Client: My target is a DUF3253 domain-containing protein. The site is a helical face with adjoining loops and the C-terminal strand, and my binder is an antibody Fv.

Target: MLQNKKVCDLPADISATILFVAAQRGTEKSTCPSEIARMLFPGDWRKHMKDVVDVAIDLHHKNIVTITQKGMPIDVNHIKGPIRIKIV

Starting Fv: VH: QVQLQQSGPRLVRPSQTLSLTCAISGDSISGRVRFYNWIRQSPSRGLEWLGYTLYLNSWHNDYAVSVKSRITVNPDTSRNQFTLQLNSVTPEDTALYYCARPDYLLVIEYWGQGTLVTVSS VL: QSALTQPASVSGSPGQSITISCTGTSSDISRIIFVSWYQQHPDKAPKVLLYYVSYRASGVSSRFSGSKSGNTASLTISGLQAEDQADYHCSSFSSSYLFVFGGGTKLTVL

Predicted structure:
């Protein structure tokens, strides 16, 4: 079934984790989706990579984080390859 | 709906340990990635964050530098509560103590009712 | 000293607009984008009004608005009402602390 309170709370748990890690790293350091996924889902993190990226994009649209590749901001609608997530 | 209910003594002697409890209803202390915090308020220092406990695959704690040597925040999953212990108190620890939980955007949505603790002889 | 600076007090008359400032005082916590505002009436816990500078919490009147310029966030209350008389706290977070708070501002409605 799609109705599981744990499943319904997943974006919120991901959001809290992204913000906690990114805020601790400040403006000069970043994190990545795999790091967040491993913290939340250590045995199963690959399956949740898209979930983390989707939440990061939502936070980006709220101007809370910046999504970059090789230190440069990117078009979040056309993401290819590894990304970094950074506090604005 | 989430509620935080505080309990503990209101008078503590200098050099003793201040101990407060925050009981959680409508939420599980280990069920979601949420920070369960202690915050205090005094006329001279305003609101002052003291520390948190967090379950994220294991228990994590962090504390404000000003109290780090004297503070412990302990979760209790069986009672769905968490405690503050502040050792070696002085009159400067007299304050209104709150437990608090932010939401997933780190905005403090839920506050306990507050406990005014006086430290005096 | 608080790492976020607020005026100790402000006052206004019913119907006026007032603004309360919150200025970052160190590079570690000068990320003003994460400022939240809390309203606190006597003998009550703080209640969130705004978060991330300008987003209103659920149920908060549009008379409360937020903005930023440089290293200063501002809370503006338009159409001031008697029940707006309260203490107002800004907060943010930094790489070292989950939450930092300003010193608080007492708003008096004349």
């Amino acid at each position: 079934m799609l109705q599981n309170k744990k499943v319904c709370d997943l974006p919120a748990d991901i959001s809290a984790t992204i913000l906690f890690v990114a805020a601790q790293r400040g403006t000069e350091k970043s994190t990545c989706p795999s790091e967040i996924a491993r913290m939340l889902f250590p045995g199963d993190w690959r399956k949740h990579m898209k979930d983390v990226v989707d939440v990061a994009i939502d936070l980006h649209h709220k101007n809370i984080v910046t999504i970059t590749q090789k230190g440069m901001p990117i078009d979040v609608n056309h993401i290819k390859g590894p990304i970094r997530i950074k506090i604005v | 709906q989430v509620q935080l209910q505080q309990s503990g003594p209101r008078l503590v002697r200098p050099s003793q340990t201040l101990s407060l409890t925050c009981a959680i209803s409508g939420d599980s202390i280990s069920g979601r990635v949420r920070f369960y915090n202690w915050i205090r308020q005094s006329p001279s220092r305003g609101l002052e964050w003291l520390g948190y406990t967090l379950y994220l695959n294991s228990w994590h704690n962090d504390y404000a530098v000003s109290v780090k040597s004297r503070i412990t925040v302990n979760p209790d999953t069986s009672r769905n509560q968490f405690t503050l212990q502040l050792n070696s108190v002085t009159p400067e620890d007299t304050a209104l103590y709150y437990c608090a939980r932010p939401d997933y955007l780190l905005v403090i949505e839920y506050w306990g009712q507050g406990t005014l603790v006086t430290v005096s002889s | 000293q608080s790492a976020l600076t607020q005026p100790a007090s402000v006052s206004g008359s019913p119907g006026q607009s007032i603004t309360i400032s919150c200025t970052g005082t160190s590079s570690d916590i000068s990320r003003i984008i994460f400022v939240s505002w809390y309203q606190q009436h006597p003998d009550k816990a703080p209640k969130v009004l705004l978060y991330y500078v300008s987003y209103r919490a659920s149920g908060v009147s549009s008379r409360f608005s937020g903005s930023k310029s440089g290293n200063t966030a501002s809370l503006t209350i338009s159409g001031l009402q008697a029940e707006d008389q309260a203490d107002y706290h800004c907060s943010s977070f930094s790489s070292s602390y989950l939450f930092v708070f300003g010193g608080g501002t007492k708003l008096t409605v004349l």

Consultant: Every structure and binding effect here comes from prediction, not laboratory measurement. H: and L: mark the binder's heavy and light chains, and unprefixed residues are the target's. Numbering runs sequentially along each chain, following no antibody scheme.

Client: Does H:Y104H reduce the binder's hold on the target?

Consultant: No, the predicted hold becomes firmer, making this the current lead. In CDR-H3, histidine keeps tyrosine's packing against A12 and backbone hydrogen bond to S15, loses the backbone bond with A16, and adds packing against S15. The smaller ring may fit this helix more comfortably.

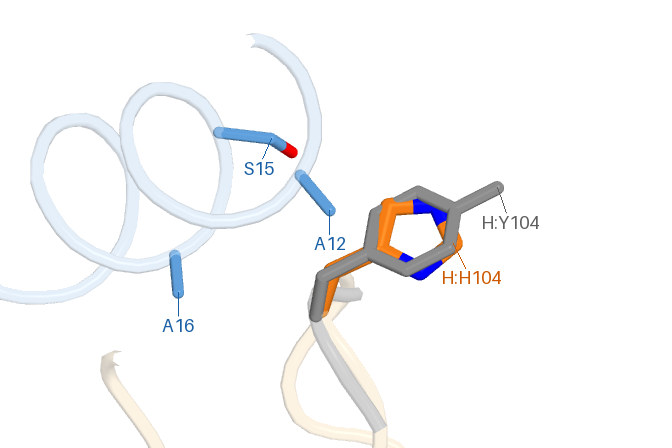
H:Y104H beside A12, S15 and A16, with the old side chain gray, the new one orange and target residues blue. In every panel, a dashed line is a polar contact in that particular model; the description keeps to bonds found in a majority of the models.

Client: Does the L:R31G design hold on more tightly?

Consultant: Seemingly not; its predicted grip loosens sharply. This CDR-L1 arginine grazes A23, G26, T27 and I87, whereas glycine only brushes V88, and the binder shifts. Those light touches may help position it.

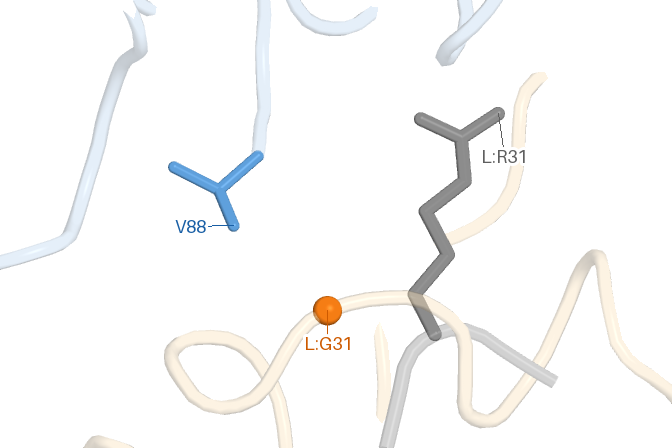
L:R31G near V88, with the old binder laid onto the new pose.

Client: Does combining H:Y36W, L:R31G, L:I33G and L:F34V make a weaker binder?

Consultant: No, a stronger one by prediction, and all four enter the current lead. L:V34 skims I64 where phenylalanine rested on I87, L:G33 stays near N63, and neither H:W36 nor L:G31 makes steady contact. Elsewhere, L:F93 reaches I87, H:L105 meets K62, and H:N57 hydrogen-bonds to M39's backbone. A slimmer CDR-L1 may help, but no single mutation can take the credit.

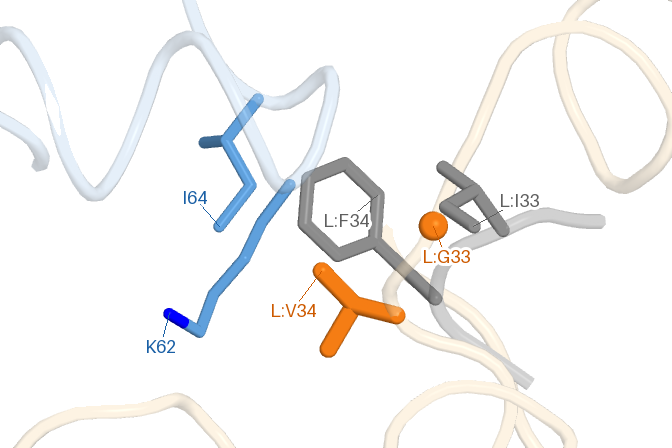
L:F34V and L:I33G near K62 and I64, with the old binder laid onto the new pose.

Client: Is binding preserved, improved or reduced following H:V33Y, H:N57W, H:D103Y and H:H104S?

Consultant: Greatly reduced in the prediction, with no reliable placement. In the current lead, H:V33 contacts D13 and A16, H:N57 bonds to M39, and H:H104 lies against A12 and S15. Three new aromatics may crowd the interface, though their effects cannot be separated.

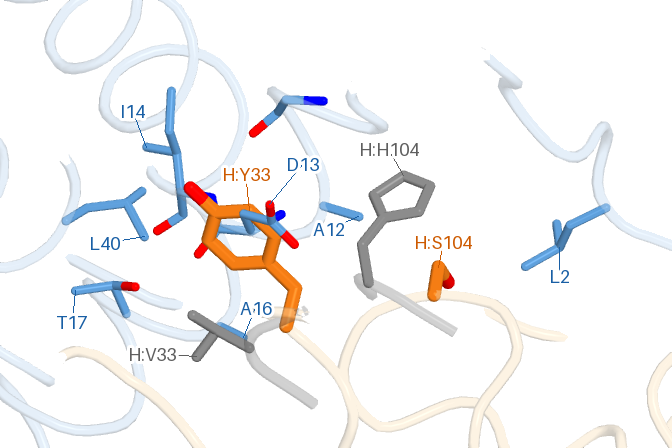
H:V33Y and H:H104S laid onto the earlier pose, near A12, D13 and A16.

Client: Does L:S58L reduce the hold?

Consultant: No, the modelled hold is essentially unaffected. Neither residue at this CDR-L2 position steadily touches the target, and the current lead keeps serine.

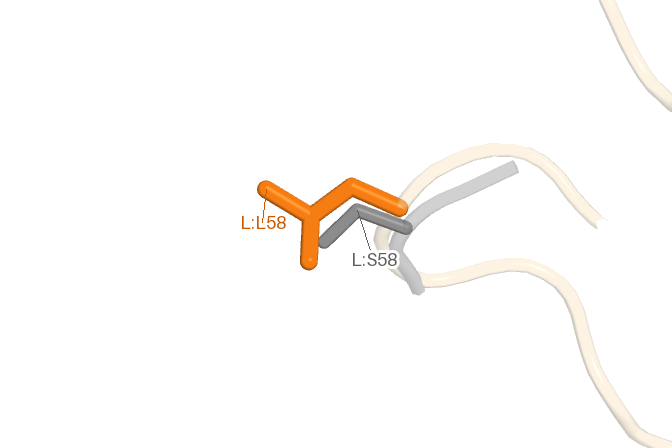
L:S58L, with the old binder laid onto the new pose and no target residue close enough to draw.

Client: Does the L:G31R design grip more tightly?

Consultant: Yes, by prediction, and it becomes the current lead. Where glycine makes no lasting contact, the restored arginine lies against V88 and hydrogen-bonds to its backbone, plausibly suiting a long, positive side chain at the target's C-terminus. As the binder shifts, H:F35 gains L19, H:L105 trades K62 for S15 and A16, and H:H104 loses its A12 packing and S15 bond.

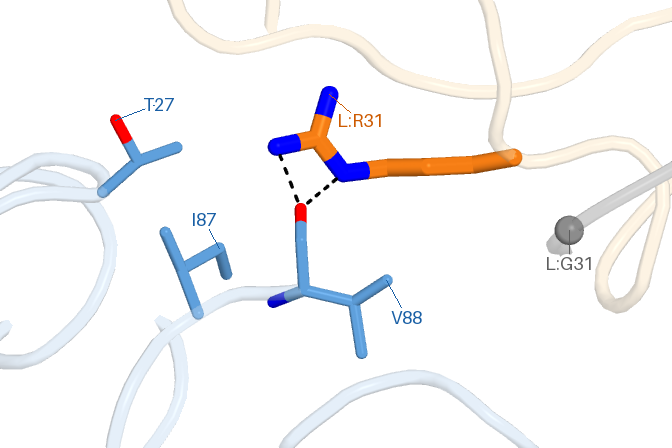
L:G31R beside T27, I87 and V88.

Client: Do H:R34N, H:H60D, L:R31L and L:V34Q together weaken the binder?

Consultant: Yes, it is predicted to be much weaker, with no dependable pose. The replaced residues supply, respectively, a D13 salt bridge, F20 packing, the V88 hydrogen bond and I64 packing. Removing positive charges and putting polar groups against hydrophobic ones could both contribute.

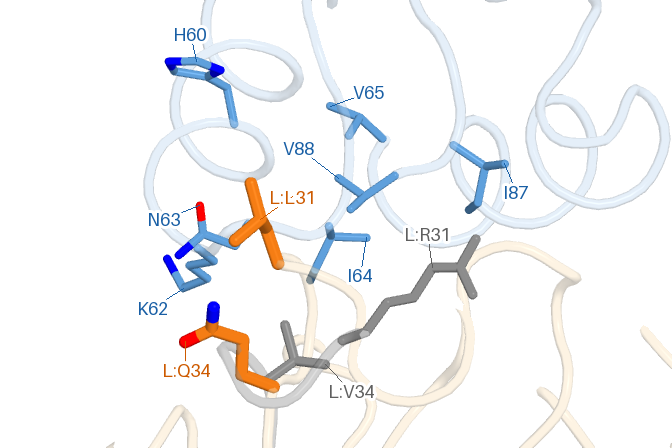
L:R31L and L:V34Q laid onto the earlier pose, near I64, I87 and V88.

Client: Is binding preserved, improved or reduced following L:V34F?

Consultant: Predicted binding is sharply reduced. Phenylalanine reaches I87 as well as valine's partner I64, but the binder moves: H:F35 loses A16 and L19, and H:L105 loses S15. The extra bulk seems to gain a local contact at the expense of the heavy chain's fit.

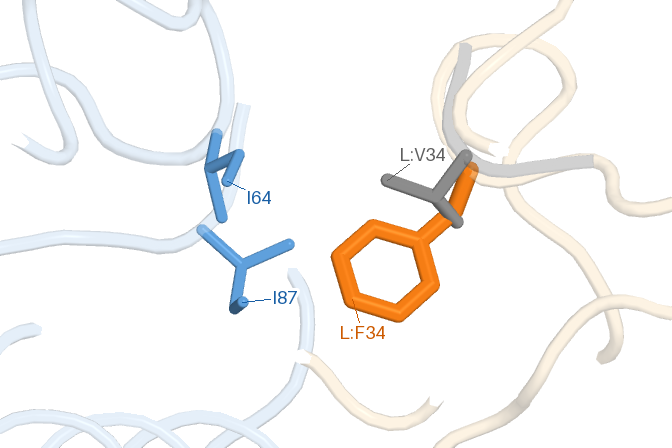
L:V34F beside I64 and I87, with the old binder laid onto the new pose.

Client: Do H:G31K, H:F35S, H:L56R and L:F93L reduce the hold?

Consultant: Yes, the computed hold falls drastically, and no trustworthy complex emerges. In the current lead, H:F35 covers A16, L19 and F20, H:L56 covers T17, F20 and M39, and L:F93 meets I87. Serine and arginine probably suit this largely nonpolar surface poorly, but the combination isolates neither.

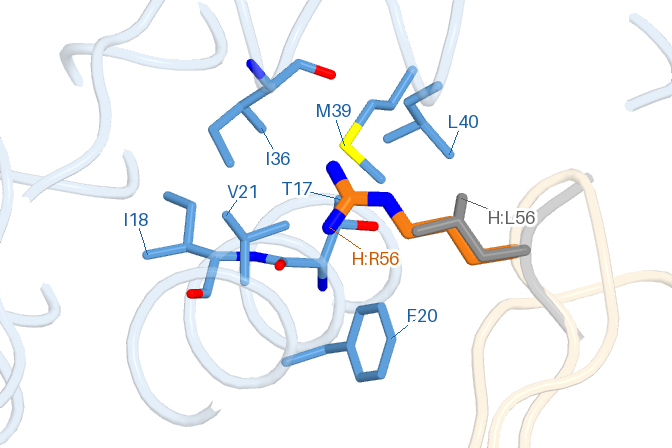
H:L56R laid onto the earlier pose, near T17, F20 and M39.

Client: Does the H:L105T design hold on more tightly?

Consultant: Seemingly not; its modelled grip is far looser. This CDR-H3 leucine nestles among S15, A16, L19 and L59, while threonine makes no steady contact, probably being too short and polar. The binder shifts, losing the salt bridge from H:R32 to D9.

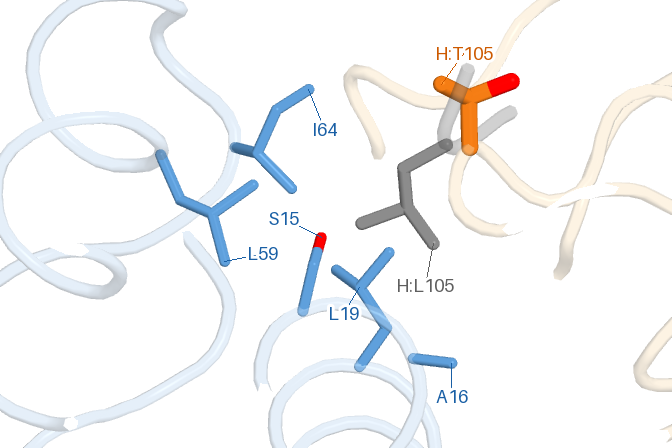
H:L105T among S15, A16, L19 and L59.

Client: Does H:F35S alone make a weaker binder?

Consultant: Yes, far weaker in the prediction, and its placement becomes uncertain. Serine presumably cannot replace this CDR-H1 ring across A16, L19 and F20, which suggests the ring is a hydrophobic anchor.

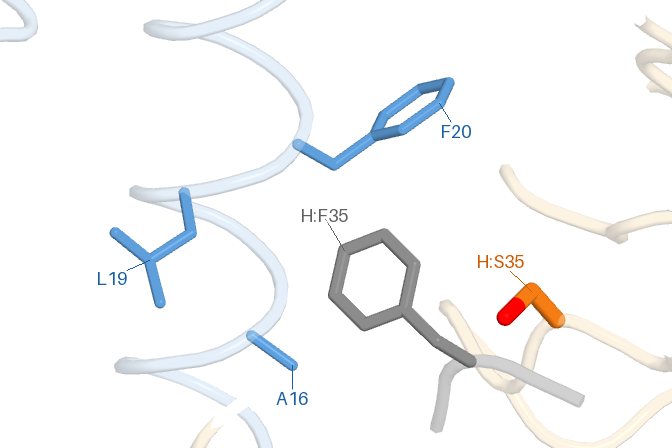
H:F35S beside A16, L19 and F20.

Client: How does binding fare following H:R32G, H:R34Y, H:Y52T and H:L105I?

Consultant: It is predicted to fall steeply. The arginines' salt bridges to D9 and D13 disappear, H:T52 misses F20, and H:I105 only grazes S15 and L19 in a shifted pose. Lost charge pairing and isoleucine's different branching are both plausible causes.

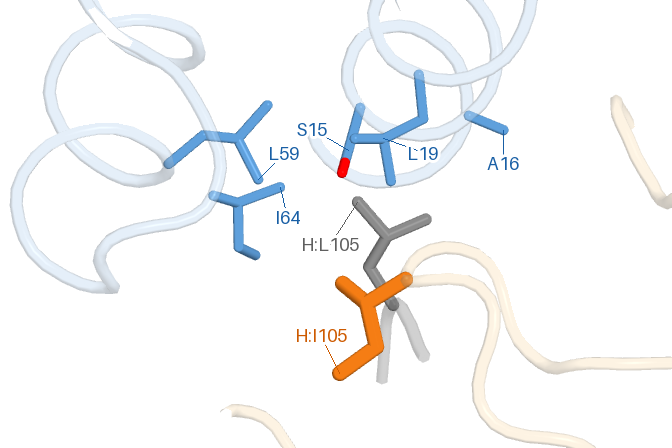
H:L105I among S15, A16, L19 and L59.

Client: Does H:Y52V reduce the hold?

Consultant: Yes, the expected hold is reduced. This CDR-H2 tyrosine only brushes F20 and valine makes no steady contact, so direct contacts explain little. The binder nevertheless moves and loses its D9 and D13 salt bridges; perhaps the ring supports neighboring loops.

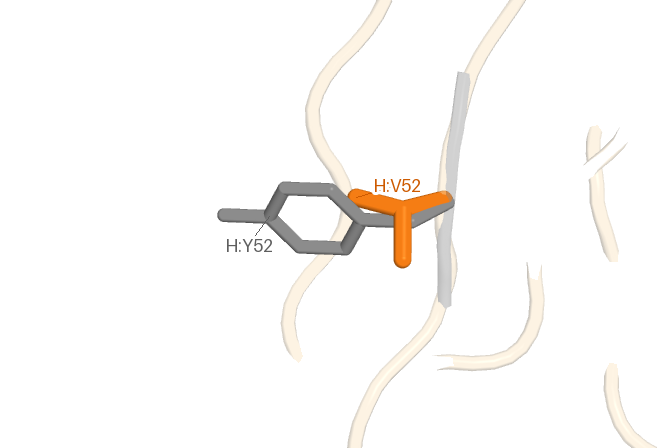
H:Y52V, with the old binder laid onto the new pose and no target residue close enough to draw.

Client: Does the L:G33S design grip more tightly?

Consultant: Seemingly not; its predicted grip loosens. Glycine skims K62 and N63, while serine skims N63 and V88. Farther off, H:F35 loses A16 and L19, and H:L105 loses S15. Glycine may allow a loop shape that favors that packing.

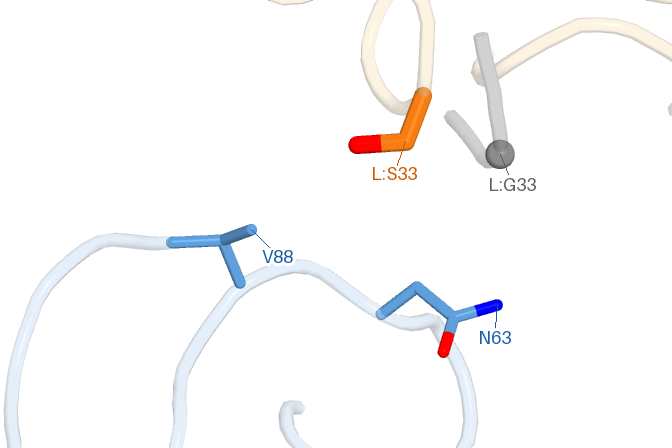
L:G33S beside N63 and V88.

Client: Does H:L105W make this a weaker binder?

Consultant: Yes, much weaker as modelled. Tryptophan keeps L59 but exchanges S15, A16 and L19 for D58 and K62 as the pose changes. It appears too large for the space leucine fills.

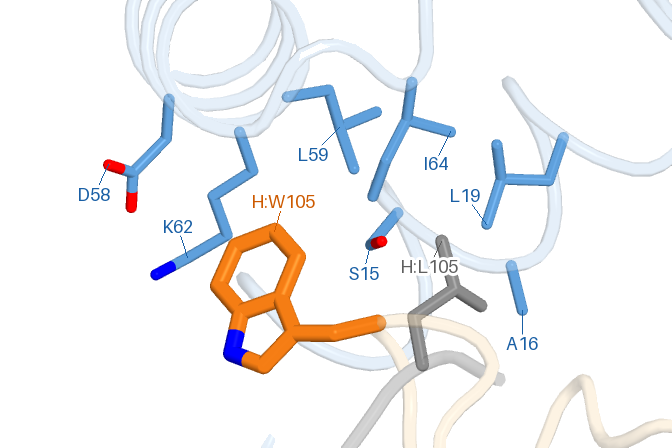
H:L105W among S15, A16, L19, D58, L59 and K62.

Client: Is binding preserved, improved or reduced following H:V33G?

Consultant: Greatly reduced, by prediction. Valine in CDR-H1 sits against D13 and A16, with a backbone hydrogen bond to D13. Glycine merely grazes A16, the binder shifts, and the D9 salt bridge goes. Valine probably both fills space and steadies the loop.

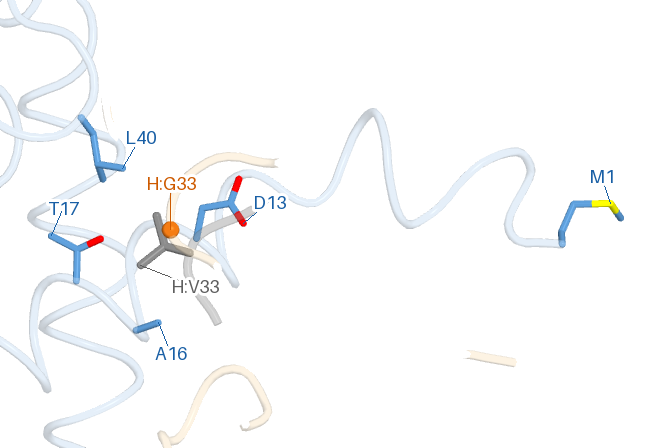
H:V33G near D13, A16 and T17.

Client: Do H:V33G, H:R34G, H:E109Q and L:R31G together reduce the hold?

Consultant: Yes, the predicted hold drops severely, leaving no convincing pose. H:E109 has no steady target contact, but the glycines replace residues engaging A12, D13, A16 and V88. Lost contacts and floppier loops may both matter.

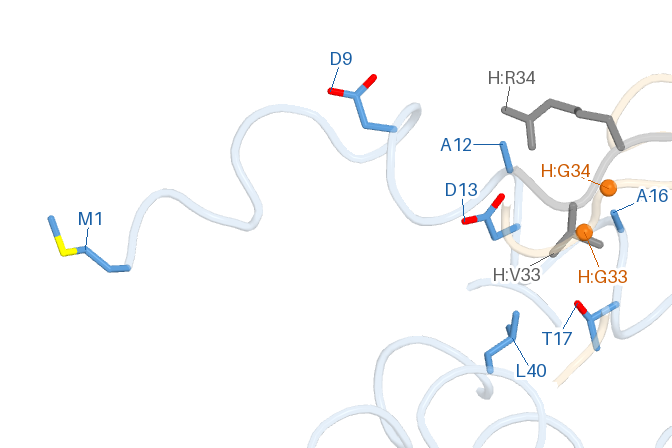
H:V33G and H:R34G near D9, A12, D13 and A16.

Client: Which design is best overall?

Consultant: The current lead, predicted to bind far better than the start, with a confidently modelled interface. It carries H:Y36W, H:Y104H, L:I33G and L:F34V, with the original L:R31 restored.

Final Fv: VH: QVQLQQSGPRLVRPSQTLSLTCAISGDSISGRVRFWNWIRQSPSRGLEWLGYTLYLNSWHNDYAVSVKSRITVNPDTSRNQFTLQLNSVTPEDTALYYCARPDHLLVIEYWGQGTLVTVSS VL: QSALTQPASVSGSPGQSITISCTGTSSDISRIGVVSWYQQHPDKAPKVLLYYVSYRASGVSSRFSGSKSGNTASLTISGLQAEDQADYHCSSFSSSYLFVFGGGTKLTVL

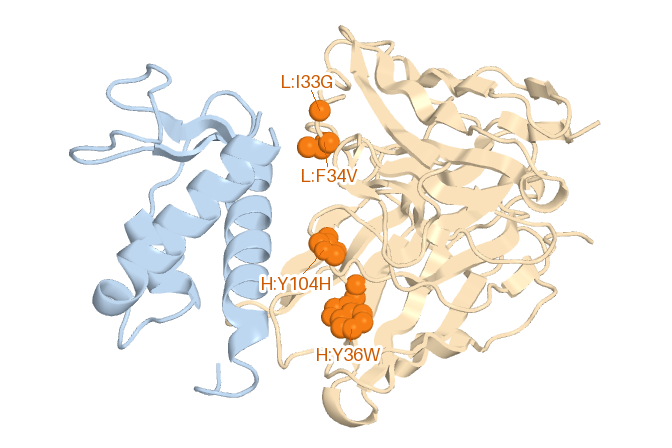
The whole final complex, with the target pale blue, the binder pale orange and side chains differing from the start as orange spheres.

Client: What does this target want from a binder?

Consultant: The predictions favor a closely fitted hydrophobic center: aromatic H:F35 over A16, L19 and F20, leucine-shaped H:L105 between S15, L19 and L59, and H:V33 against D13 and A16. They also favor positive H:R32 and H:R34 facing D9 and D13, and nonpolar H:L56 by F20 and M39, though that evidence comes from combined mutations. On the light chain, they favor L:R31 reaching V88, beside compact L:G33 and L:V34.

They argue against shrinking H:V33, H:F35 or H:Y52, making H:L105 small and polar or much larger, and adding bulk at L:G33 or L:V34, where a new contact at the edge can cost packing at the center.